The target is zinc finger BED domain-containing protein RICESLEEPER 2-like isoform X1 from melon, Cucumis melo, and the sequence used here may be a single domain of it. The binding site is a largely hydrophobic surface, formed mainly by helices and edged by polar and charged side chains.

Target sequence: MLNLIVSDALKDLYVSIIRIRNAVKYVRSSPARLQIFKDFAKEDKMSTKNCLRMDVPTRWNSTFTMLDGAIKCQKTFERLEEHDPSYLPKDDIPTTEDWDNAKVFVKFLKTFSERHSFVLRIGFSLNLWMT

Starting design, a minibinder of 69 residues: SSLEAALQAVAEVYLEQGGDDPDEFFEFVFKLIRFVPERDDDDDDDDDEDEEEEEELERFLRAILRRAR

In silico complex, binder last:
Amino acid sequence: MLNLIVSDALKDLYVSIIRIRNAVKYVRSSPARLQIFKDFAKEDKMSTKNCLRMDVPTRWNSTFTMLDGAIKCQKTFERLEEHDPSYLPKDDIPTTEDWDNAKVFVKFLKTFSERHSFVLRIGFSLNLWMT
Amino acid sequence: SSLEAALQAVAEVYLEQGGDDPDEFFEFVFKLIRFVPERDDDDDDDDDEDEEEEEELERFLRAILRRAR
């Protein structure tokens, strides 16, 4: 039971990433859908720049960029769902939990990168001077 | 939340094993996330290169689960 908590949390994260990717792909799949998305974002005074970047699933940088961008437009994705009854199949629509999972993951990656990027930068400089 | 705890455990195991590269860590995390769902799939992937990677990921996952106890 307890041994599955970590495994289940990682599975849930993976599913959340897939659902958000599908939402981005849906909006990008036609000019009409893209225009509707832009119109909703404009009403909310949100920029759509970088909200709709697709990832290459085997390249972590592209997936991180996709998630970070999509999160910024979460409200716009949610409005599109409300106004489009033929949106993604129900099981493929990102839930509030899915968006929360994505936010936790993106924040975790940023925090880890900032801490270790600082350490690597200092260590690199020290190695150049000390060798 | 349980996702935060899971991610922290992954980072701690990675650092304990001498990991020190954020880009390597991120790549490993994404491989691990994909690996966990695939453990339930009985697919016929017989690639030897994947077998070595899967064994390494399995050892990491077991170390993470041991810490989560």
């Amino acid at each position: 039971m307890l041994n599955l908590i970590v495994s289940d949390a990682l599975k849930d994260l993976y599913v959340s990433i897939i659902r958000i990717r599908n939402a981005v792909k849906y909006v990008r799949s036609s000019p009409a859908r893209l225009q509707i998305f832009k119109d909703f974002a404009k009403e909310d005074k949100m920029s759509t720049k970088n909200c709709l970047r697709m990832d290459v699933p085997t390249r972590w940088n592209s997936t991180f960029t996709m998630l970070d961008g999509a999160i910024k437009c979460q409200k716009t994705f949610e409005r599109l769902e409300e106004h489009d009854p033929s949106y993604l199949p129900k099981d493929d629509i990102p839930t509030t939990e899915d968006w929360d999972n994505a936010k936790v993951f993106v924040k975790f990656l940023k925090t880890f990168s900032e801490r270790h990027s600082f350490v690597l930068r200092i260590g690199f400089s020290l190695n150049l001077w000390m060798t | 939340s349980s996702l935060e705890a899971a991610l922290q455990a992954v980072a701690e195991v990675y650092l304990e094993q001498g990991g020190d590269d954020p880009d390597e860590f991120f790549e490993f995390v994404f491989k691990l996330i994909r690996f966990v769902p695939e453990r339930d799939d009985d697919d016929d992937d017989d690639d030897d290169e994947d077998e070595e990677e899967e064994e390494e990921l399995e050892r990491f996952l077991r170390a993470i689960l041991r810490r989560a106890r």

All structures and binding changes described here came from a computational model, and none was measured at the bench.

The starting binder had three helices. Leu3 and Leu7 in its first helix and Phe25, Phe26, Phe30 and Ile33 in its second met leucines and aromatic rings on the target. Its Asp40 formed a salt bridge with the target's Lys11, and its third helix reached the target's N-terminal end. In each round, a script applied mutations to the best design so far, and the result was compared with that design.

Round 1 introduced Asp20Thr and Leu65Glu, and the design came out ahead in the prediction. Binder position 20, in a loop, only grazed the target with either side chain. In the third helix, Leu65 had rested against the target's Asn3 and Val6, whereas Glu65 kept the Asn3 contact and hydrogen-bonded to Ser7. A polar partner for that serine is a plausible source of the gain, although the mutations were not tested separately. Both were carried forward.

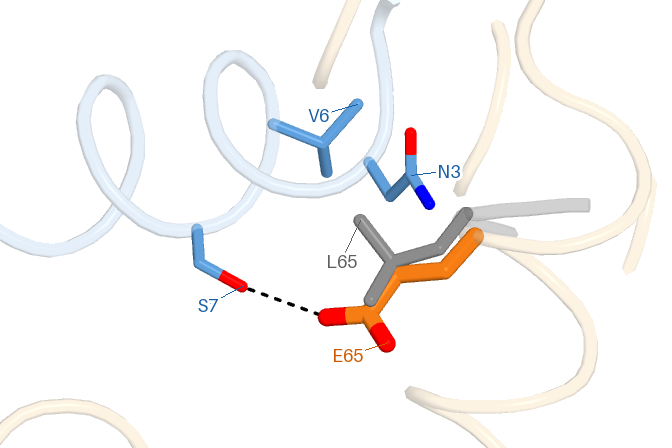
Leu65Glu beside the target's Asn3, Val6 and Ser7, with the old side chain in gray, the new one in orange and target residues in blue. Throughout, dashed lines are the polar contacts of just the one model drawn; the text follows the consensus of the predictions, so the two can differ.

In round 2, Phe30Glu with Leu32Ala was predicted to be deleterious. Both sit in the second helix, where Phe30 had lain against the target's Trp60, Thr63, Phe105 and Leu109, and Leu32 against its Leu10. The model could not place the mutant reliably, so its contacts are unknown. Putting a charge among nonpolar groups is usually costly, and shortening the leucine may have removed useful packing too.

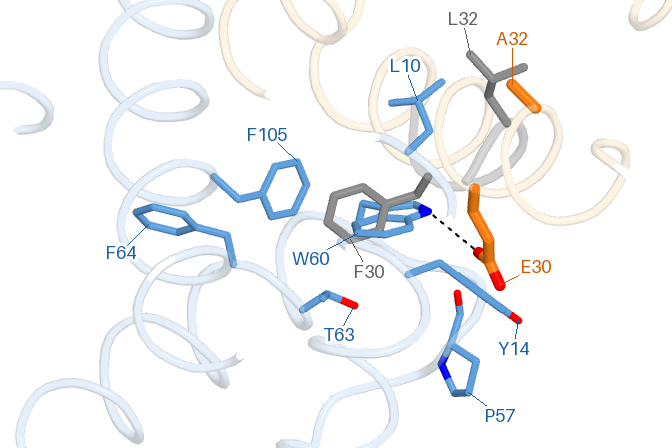
Phe30Glu and Leu32Ala, with target residues including Leu10, Trp60, Thr63 and Phe105.

Leu15Ile and Phe25Ile, in round 3, made the design less likely to bind, by the model. In the first helix, Ile15 touched the target's Phe112 as the leucine had. In the second, Ile25 kept Phe112 but no longer reached the target's Phe108, and the binder's Phe30 and Arg34 lost contact with Leu109 and Tyr14, respectively. Isoleucine branches close to the backbone, which may have made it an awkward fit at either position.

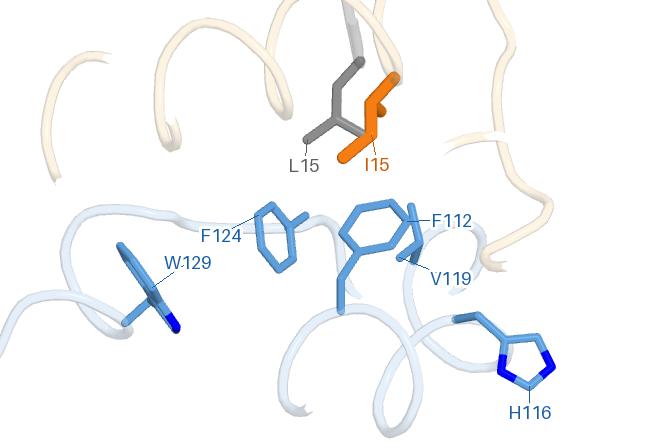
Leu15Ile, with the target's Phe112, His116, Val119, Phe124 and Trp129.

Round 4 paired Phe30Tyr with Val36Pro and came out behind in the prediction. No dependable pose emerged to show what became of Phe30's hydrophobic contacts, or of Val36's with the target's Ser7, Leu10 and Lys11. Tyrosine adds a hydroxyl that may be hard to accommodate in a nonpolar patch, while proline lacks the backbone NH that the second helix would need. Either could account for the result.

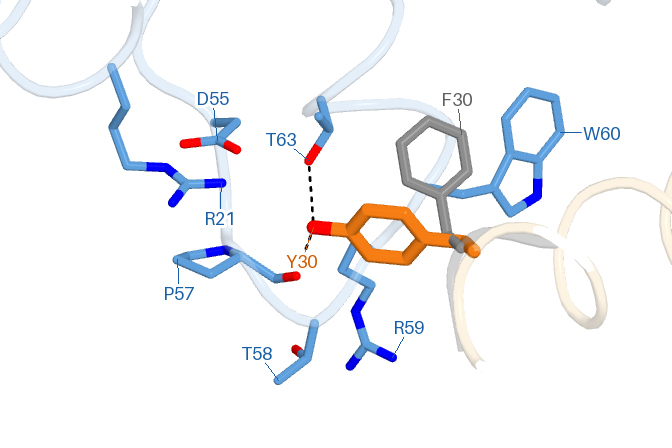
Phe30Tyr, with target residues including Pro57, Arg59, Trp60 and Thr63.

The model rated the round 5 design, carrying Ala6Glu and Phe26Ala, less likely to bind. In the first helix, Glu6 exchanged alanine's contact with the target's Val6 for a hydrogen bond to Ser7. In the second, Ala26 still touched the target's Trp60 and Leu109 but fell short of Phe112 and Ser113, and the binder shifted. The new hydrogen bond may have been too little to offset the space left by the ring.

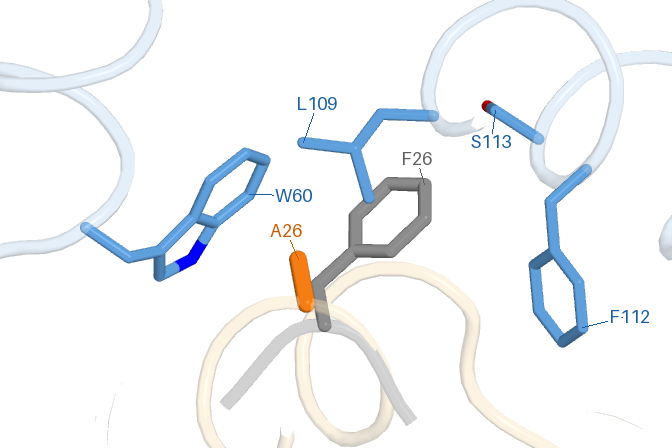
Phe26Ala, with the target's Trp60, Leu109, Phe112 and Ser113.

Round 6 combined Leu3Phe, Phe25His, Leu32Arg and Pro37Arg, which together were predicted to be strongly deleterious. Leu3 had nestled among the target's Ala9, Leu13, Asn101 and Val104, where a ring might be too bulky. The other mutations put polar or charged groups where the binder had met the target's Phe108, Phe112, Leu10 and Tyr14. With the mutant's placement uncertain, the loss could not be traced to any one change.

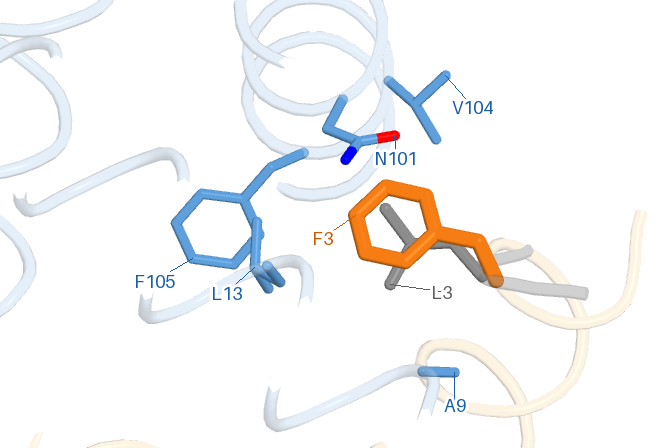
Leu3Phe, with the target's Ala9, Leu13, Asn101, Val104 and Phe105.

With Ala5Arg, Phe25Leu, Phe26Leu and Glu49Phe, round 7 came out far ahead in the prediction. Binder positions 5, in the first helix, and 49, in a loop, had no consistent target contact before or after. Leu25 kept the target's Phe112 and traded Phe108 for Phe118, while Leu26 retained Trp60, Leu109, Phe112 and Ser113 and added Phe108.

The binder settled into a new position, bringing its Pro22 against the target's Phe118, its Val29 against Phe108 and its Glu65 against Leu4. Leucines may have fitted between the target's rings more easily than rigid phenylalanines, while offering more reach than the isoleucine and alanine tried earlier. No mutation was isolated, and all four were kept.

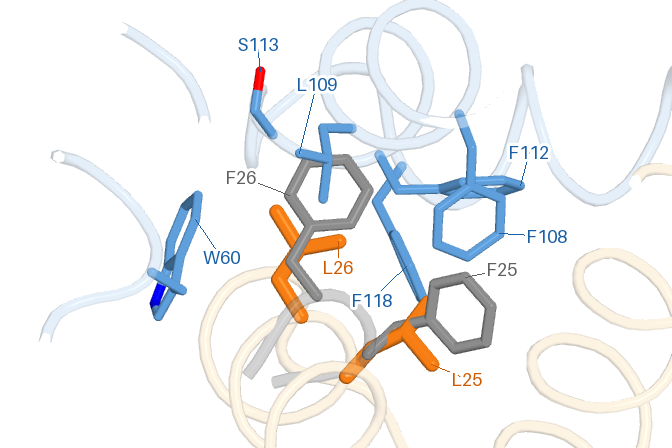
Phe26Leu and Phe25Leu, with the target's Trp60, Phe108, Leu109, Phe112, Ser113 and Phe118.

Round 8 tried Pro22Tyr and the reversion Glu65Leu, leaving the design much less likely to bind, by the model. Pro22, early in the second helix, had touched the target's Arg115 and Phe118, whereas tyrosine lay against Phe112 and Ser113 and hydrogen-bonded to their backbone. Glu65 had by now been hydrogen-bonding to the target's Ser7 and to the backbone of Ile5, Val6 and Ser7, which leucine could not do. Backbone NH groups at the start of a helix welcome a carboxylate, so losing this cap probably contributed.

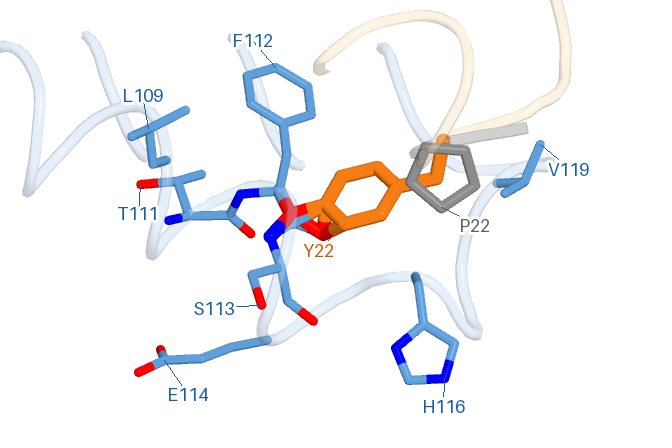
Pro22Tyr, with target residues including Leu109, Phe112, Ser113 and His116.

For Leu26Met and Leu61Ala, in round 9, the predicted effect was strongly deleterious. Met26 kept the target's Trp60 but moved toward Thr63 and Phe105, leaving Phe108, Leu109, Phe112 and Ser113. In the third helix, Leu61 had only brushed the target, and Ala61 touched its Leu2. The pose changed, and the binder's Glu65 lost its hydrogen bond to Ser7. Hydrophobicity alone seemed insufficient at position 26, though the alanine may also have unsettled the binder's helices.

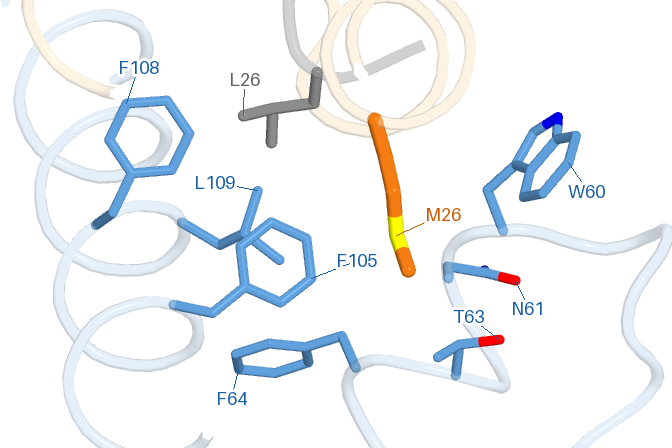
Leu26Met, with target residues including Trp60, Thr63, Phe105, Phe108 and Leu109.

Round 10 brought Pro37Ala and Arg69Gln, which were predicted to be beneficial. Ala37 touched the target's Tyr14 just as proline had, but alanine is more comfortable within a helix. At the binder's C-terminus, Arg69 had made no lasting contact, whereas Gln69 lay against the target's Leu2 and Asn3 and hydrogen-bonded to the Asn3 backbone. A more regular helix, a tethered tail or both could explain the gain. This became the best design so far.

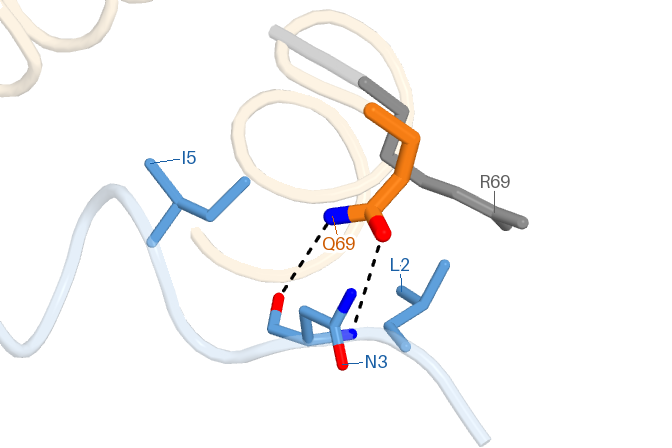
Arg69Gln, with the target's Leu2, Asn3 and Ile5.

The round 11 design, with Glu4Gln, Ala6Ser, Asp23Tyr and Glu65Ser, fell far behind in the prediction. Gln4 kept the target's Val104 but lost Trp129, and Ser6 still touched the target's Val6. Tyr23 gave up aspartate's salt bridge with the target's Arg115 and lay against Asn61. The short Ser65 hydrogen-bonded to the backbone of the target's Leu2 and Asn3 instead of capping the helix. The binder shifted, perhaps because it had lost polar anchors on both sides of the site.

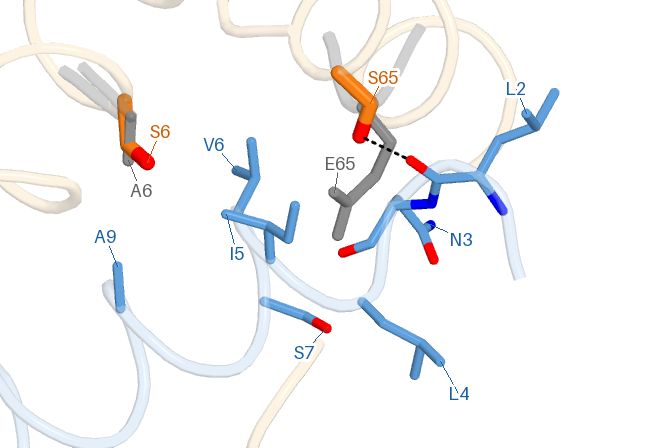
Glu65Ser and Ala6Ser, with the target's Leu2 through Ser7 and Ala9.

Glu27Lys and Leu32Phe, both in the second helix, made round 12 far less likely to bind, by the model. Lys27 rested on the target's Trp60, which glutamate had hardly reached, and Phe32 kept the contact with Leu10. Elsewhere some contacts formed, while the binder's Glu4, Ile33 and Glu65 parted from Trp129, Leu10 and Leu4, respectively. Crowding by the larger ring is possible, but the contacts did not explain so large a drop.

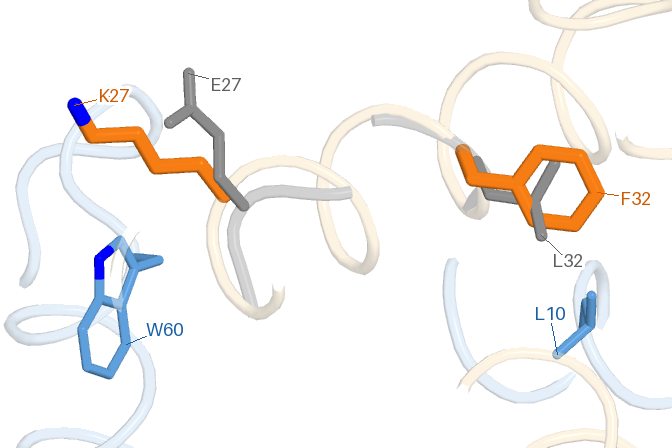
Leu32Phe and Glu27Lys, with the target's Leu10 and Trp60.

In round 13, the conservative pair Asp23Glu and Glu65Gln was predicted to be deleterious. The longer Glu23 hydrogen-bonded to the target's Asn61 instead of pairing with Arg115. Gln65 kept the hydrogen bond to the target's Ser7 but lost those to the backbone, and the binder moved. This suggested that length matters at position 23 and charge at position 65, although their effects could not be separated.

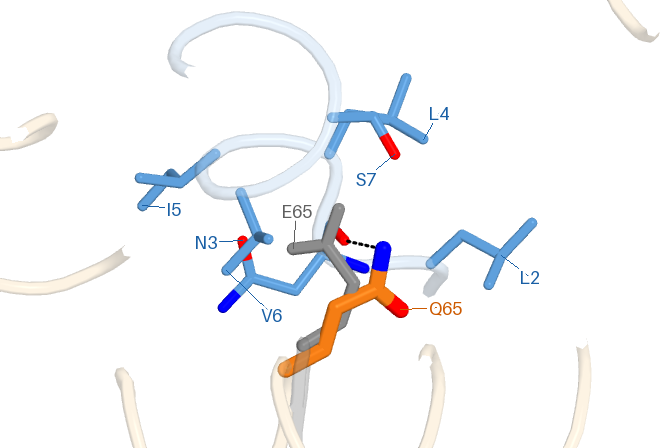
Glu65Gln, with the target's Leu2 through Ser7.

Round 14 tested Gln8Ser with Glu27His and came out behind in the prediction. Position 8, in the first helix, skimmed the target near Met130 before and after, and position 27 remained only loosely in touch with Trp60. The binder's Glu4 and Leu15 lost the target's Trp129 and Ile122. The mutated residues' own contacts offered little explanation, but serine favors helices less than glutamine and may have loosened the first helix.

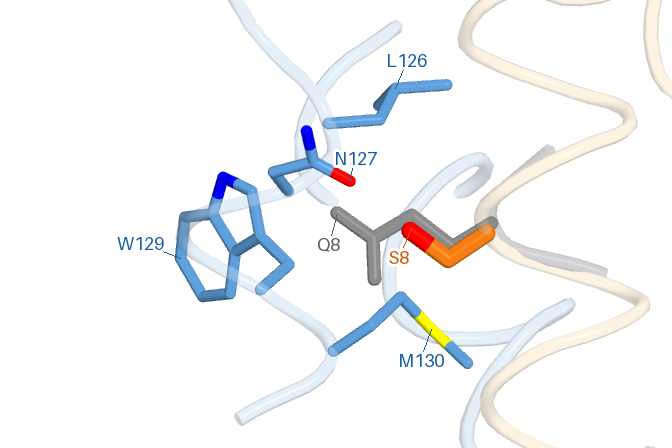
Gln8Ser, with the target's Leu126, Asn127, Trp129 and Met130.

Gln8Ser returned in round 15 alongside Glu12Gln, and the model judged the design less likely to bind. Ser8 made only a glancing contact, and Gln12, also in the first helix, no longer rested on the target's Leu126. The contacts with the target's Trp129 and Ile122 disappeared as in the previous round. That repetition cast suspicion on the shared serine, though it was never tried alone.

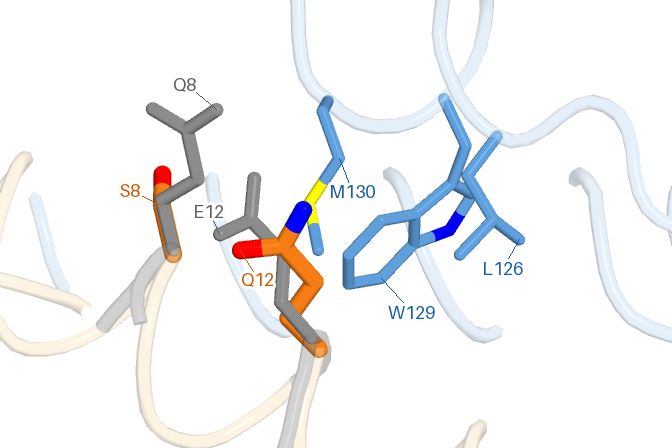
Gln8Ser and Glu12Gln, with the target's Leu126, Trp129 and Met130.

Round 16, with Ala11Tyr and Ile33Met, was predicted to be deleterious. Tyr11 kept the target's Phe108, added Phe112 and hydrogen-bonded to Arg115. Met33 kept the target's Leu10 and Tyr14 and reached Leu13 and Ile17, but lost Phe105. The binder shifted, and its first helix left the target's Ile122, Leu126 and Trp129. The new side chains may have made their contacts at the expense of the overall fit.

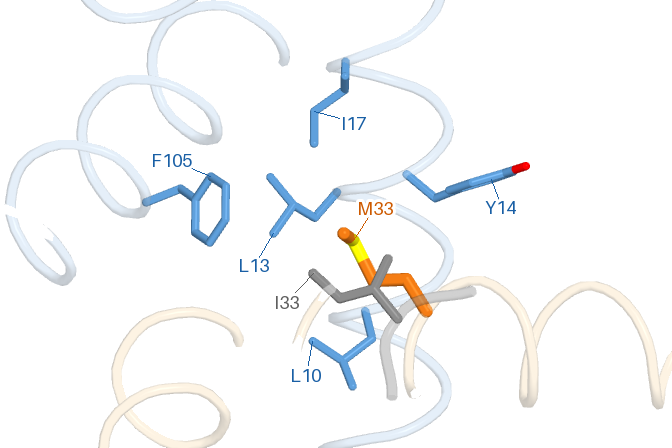
Ile33Met, with the target's Leu10, Leu13, Tyr14, Ile17 and Phe105.

Ile33Thr and Gln69Leu put round 17 far behind in the prediction. The smaller, more polar Thr33 touched the target's Leu10, Leu13 and Tyr14 but, like methionine, missed Phe105. Leu69 kept the target's Leu2 but lost Asn3 and the backbone hydrogen bond. The pose moved and the same first-helix contacts were lost, possibly because both the hydrophobic center and the tail were less well held.

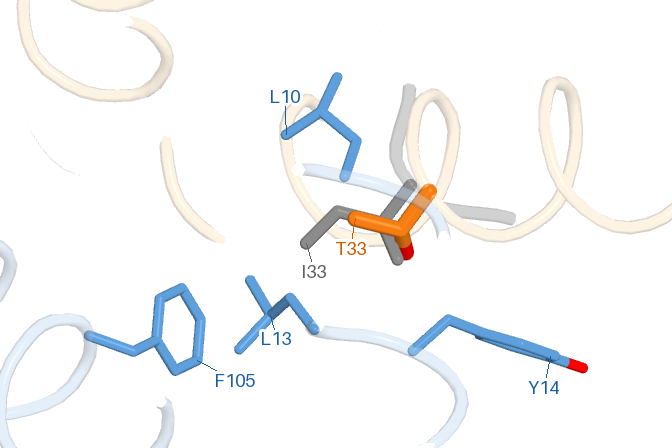
Ile33Thr, with the target's Leu10, Leu13, Tyr14 and Phe105.

The best design overall came from round 10 and carried Ala5Arg, Asp20Thr, Phe25Leu, Phe26Leu, Pro37Ala, Glu49Phe, Leu65Glu and Arg69Gln. It was far more likely to bind than the starting design, by the model, and its interface was predicted with confidence.

Final sequence: SSLERALQAVAEVYLEQGGTDPDELLEFVFKLIRFVAERDDDDDDDDDFDEEEEEELERFLRAIERRAQ

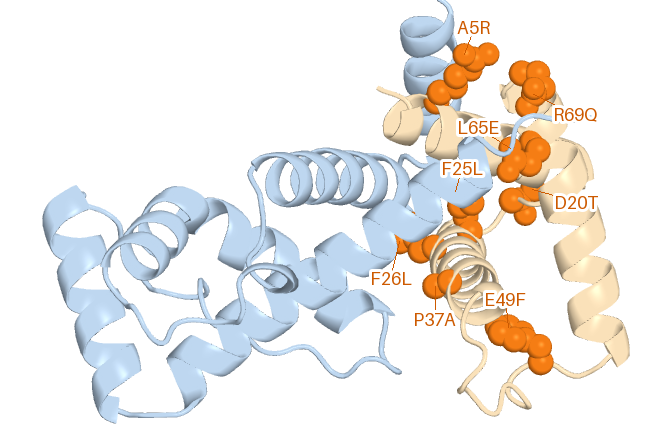
The whole final complex, with the target in pale blue, the binder in pale orange and side chains that differ from the start as orange spheres.

For this target, the predictions favor a hydrophobic second helix with carefully matched side-chain shapes. That means leucines at binder positions 25 and 26 against the target's Phe112 and its neighbors, phenylalanine at 30 against Trp60 and Phe105, and leucine at 32 and isoleucine at 33 around Leu10. The binder's Leu3, Leu7 and small Ala11 extend this surface from the first helix, and Ala37 suits the contact with the target's Tyr14.

Around that center, the predictions favor polar anchors: the binder's Glu65 capping the target's first helix, Gln69 at the Asn3 backbone, and Asp23 paired with Arg115. The salt bridge from the binder's Asp40 to the target's Lys11 was present in both the starting and final designs, but that position was never varied. The predictions disfavor polar or charged groups in the hydrophobic center, extra bulk at binder positions 3, 11, 22 and 32, loss of the carboxylate at 65, and new residues that weaken a helix. Because every round changed several residues, these preferences remain inferences from combinations of mutations.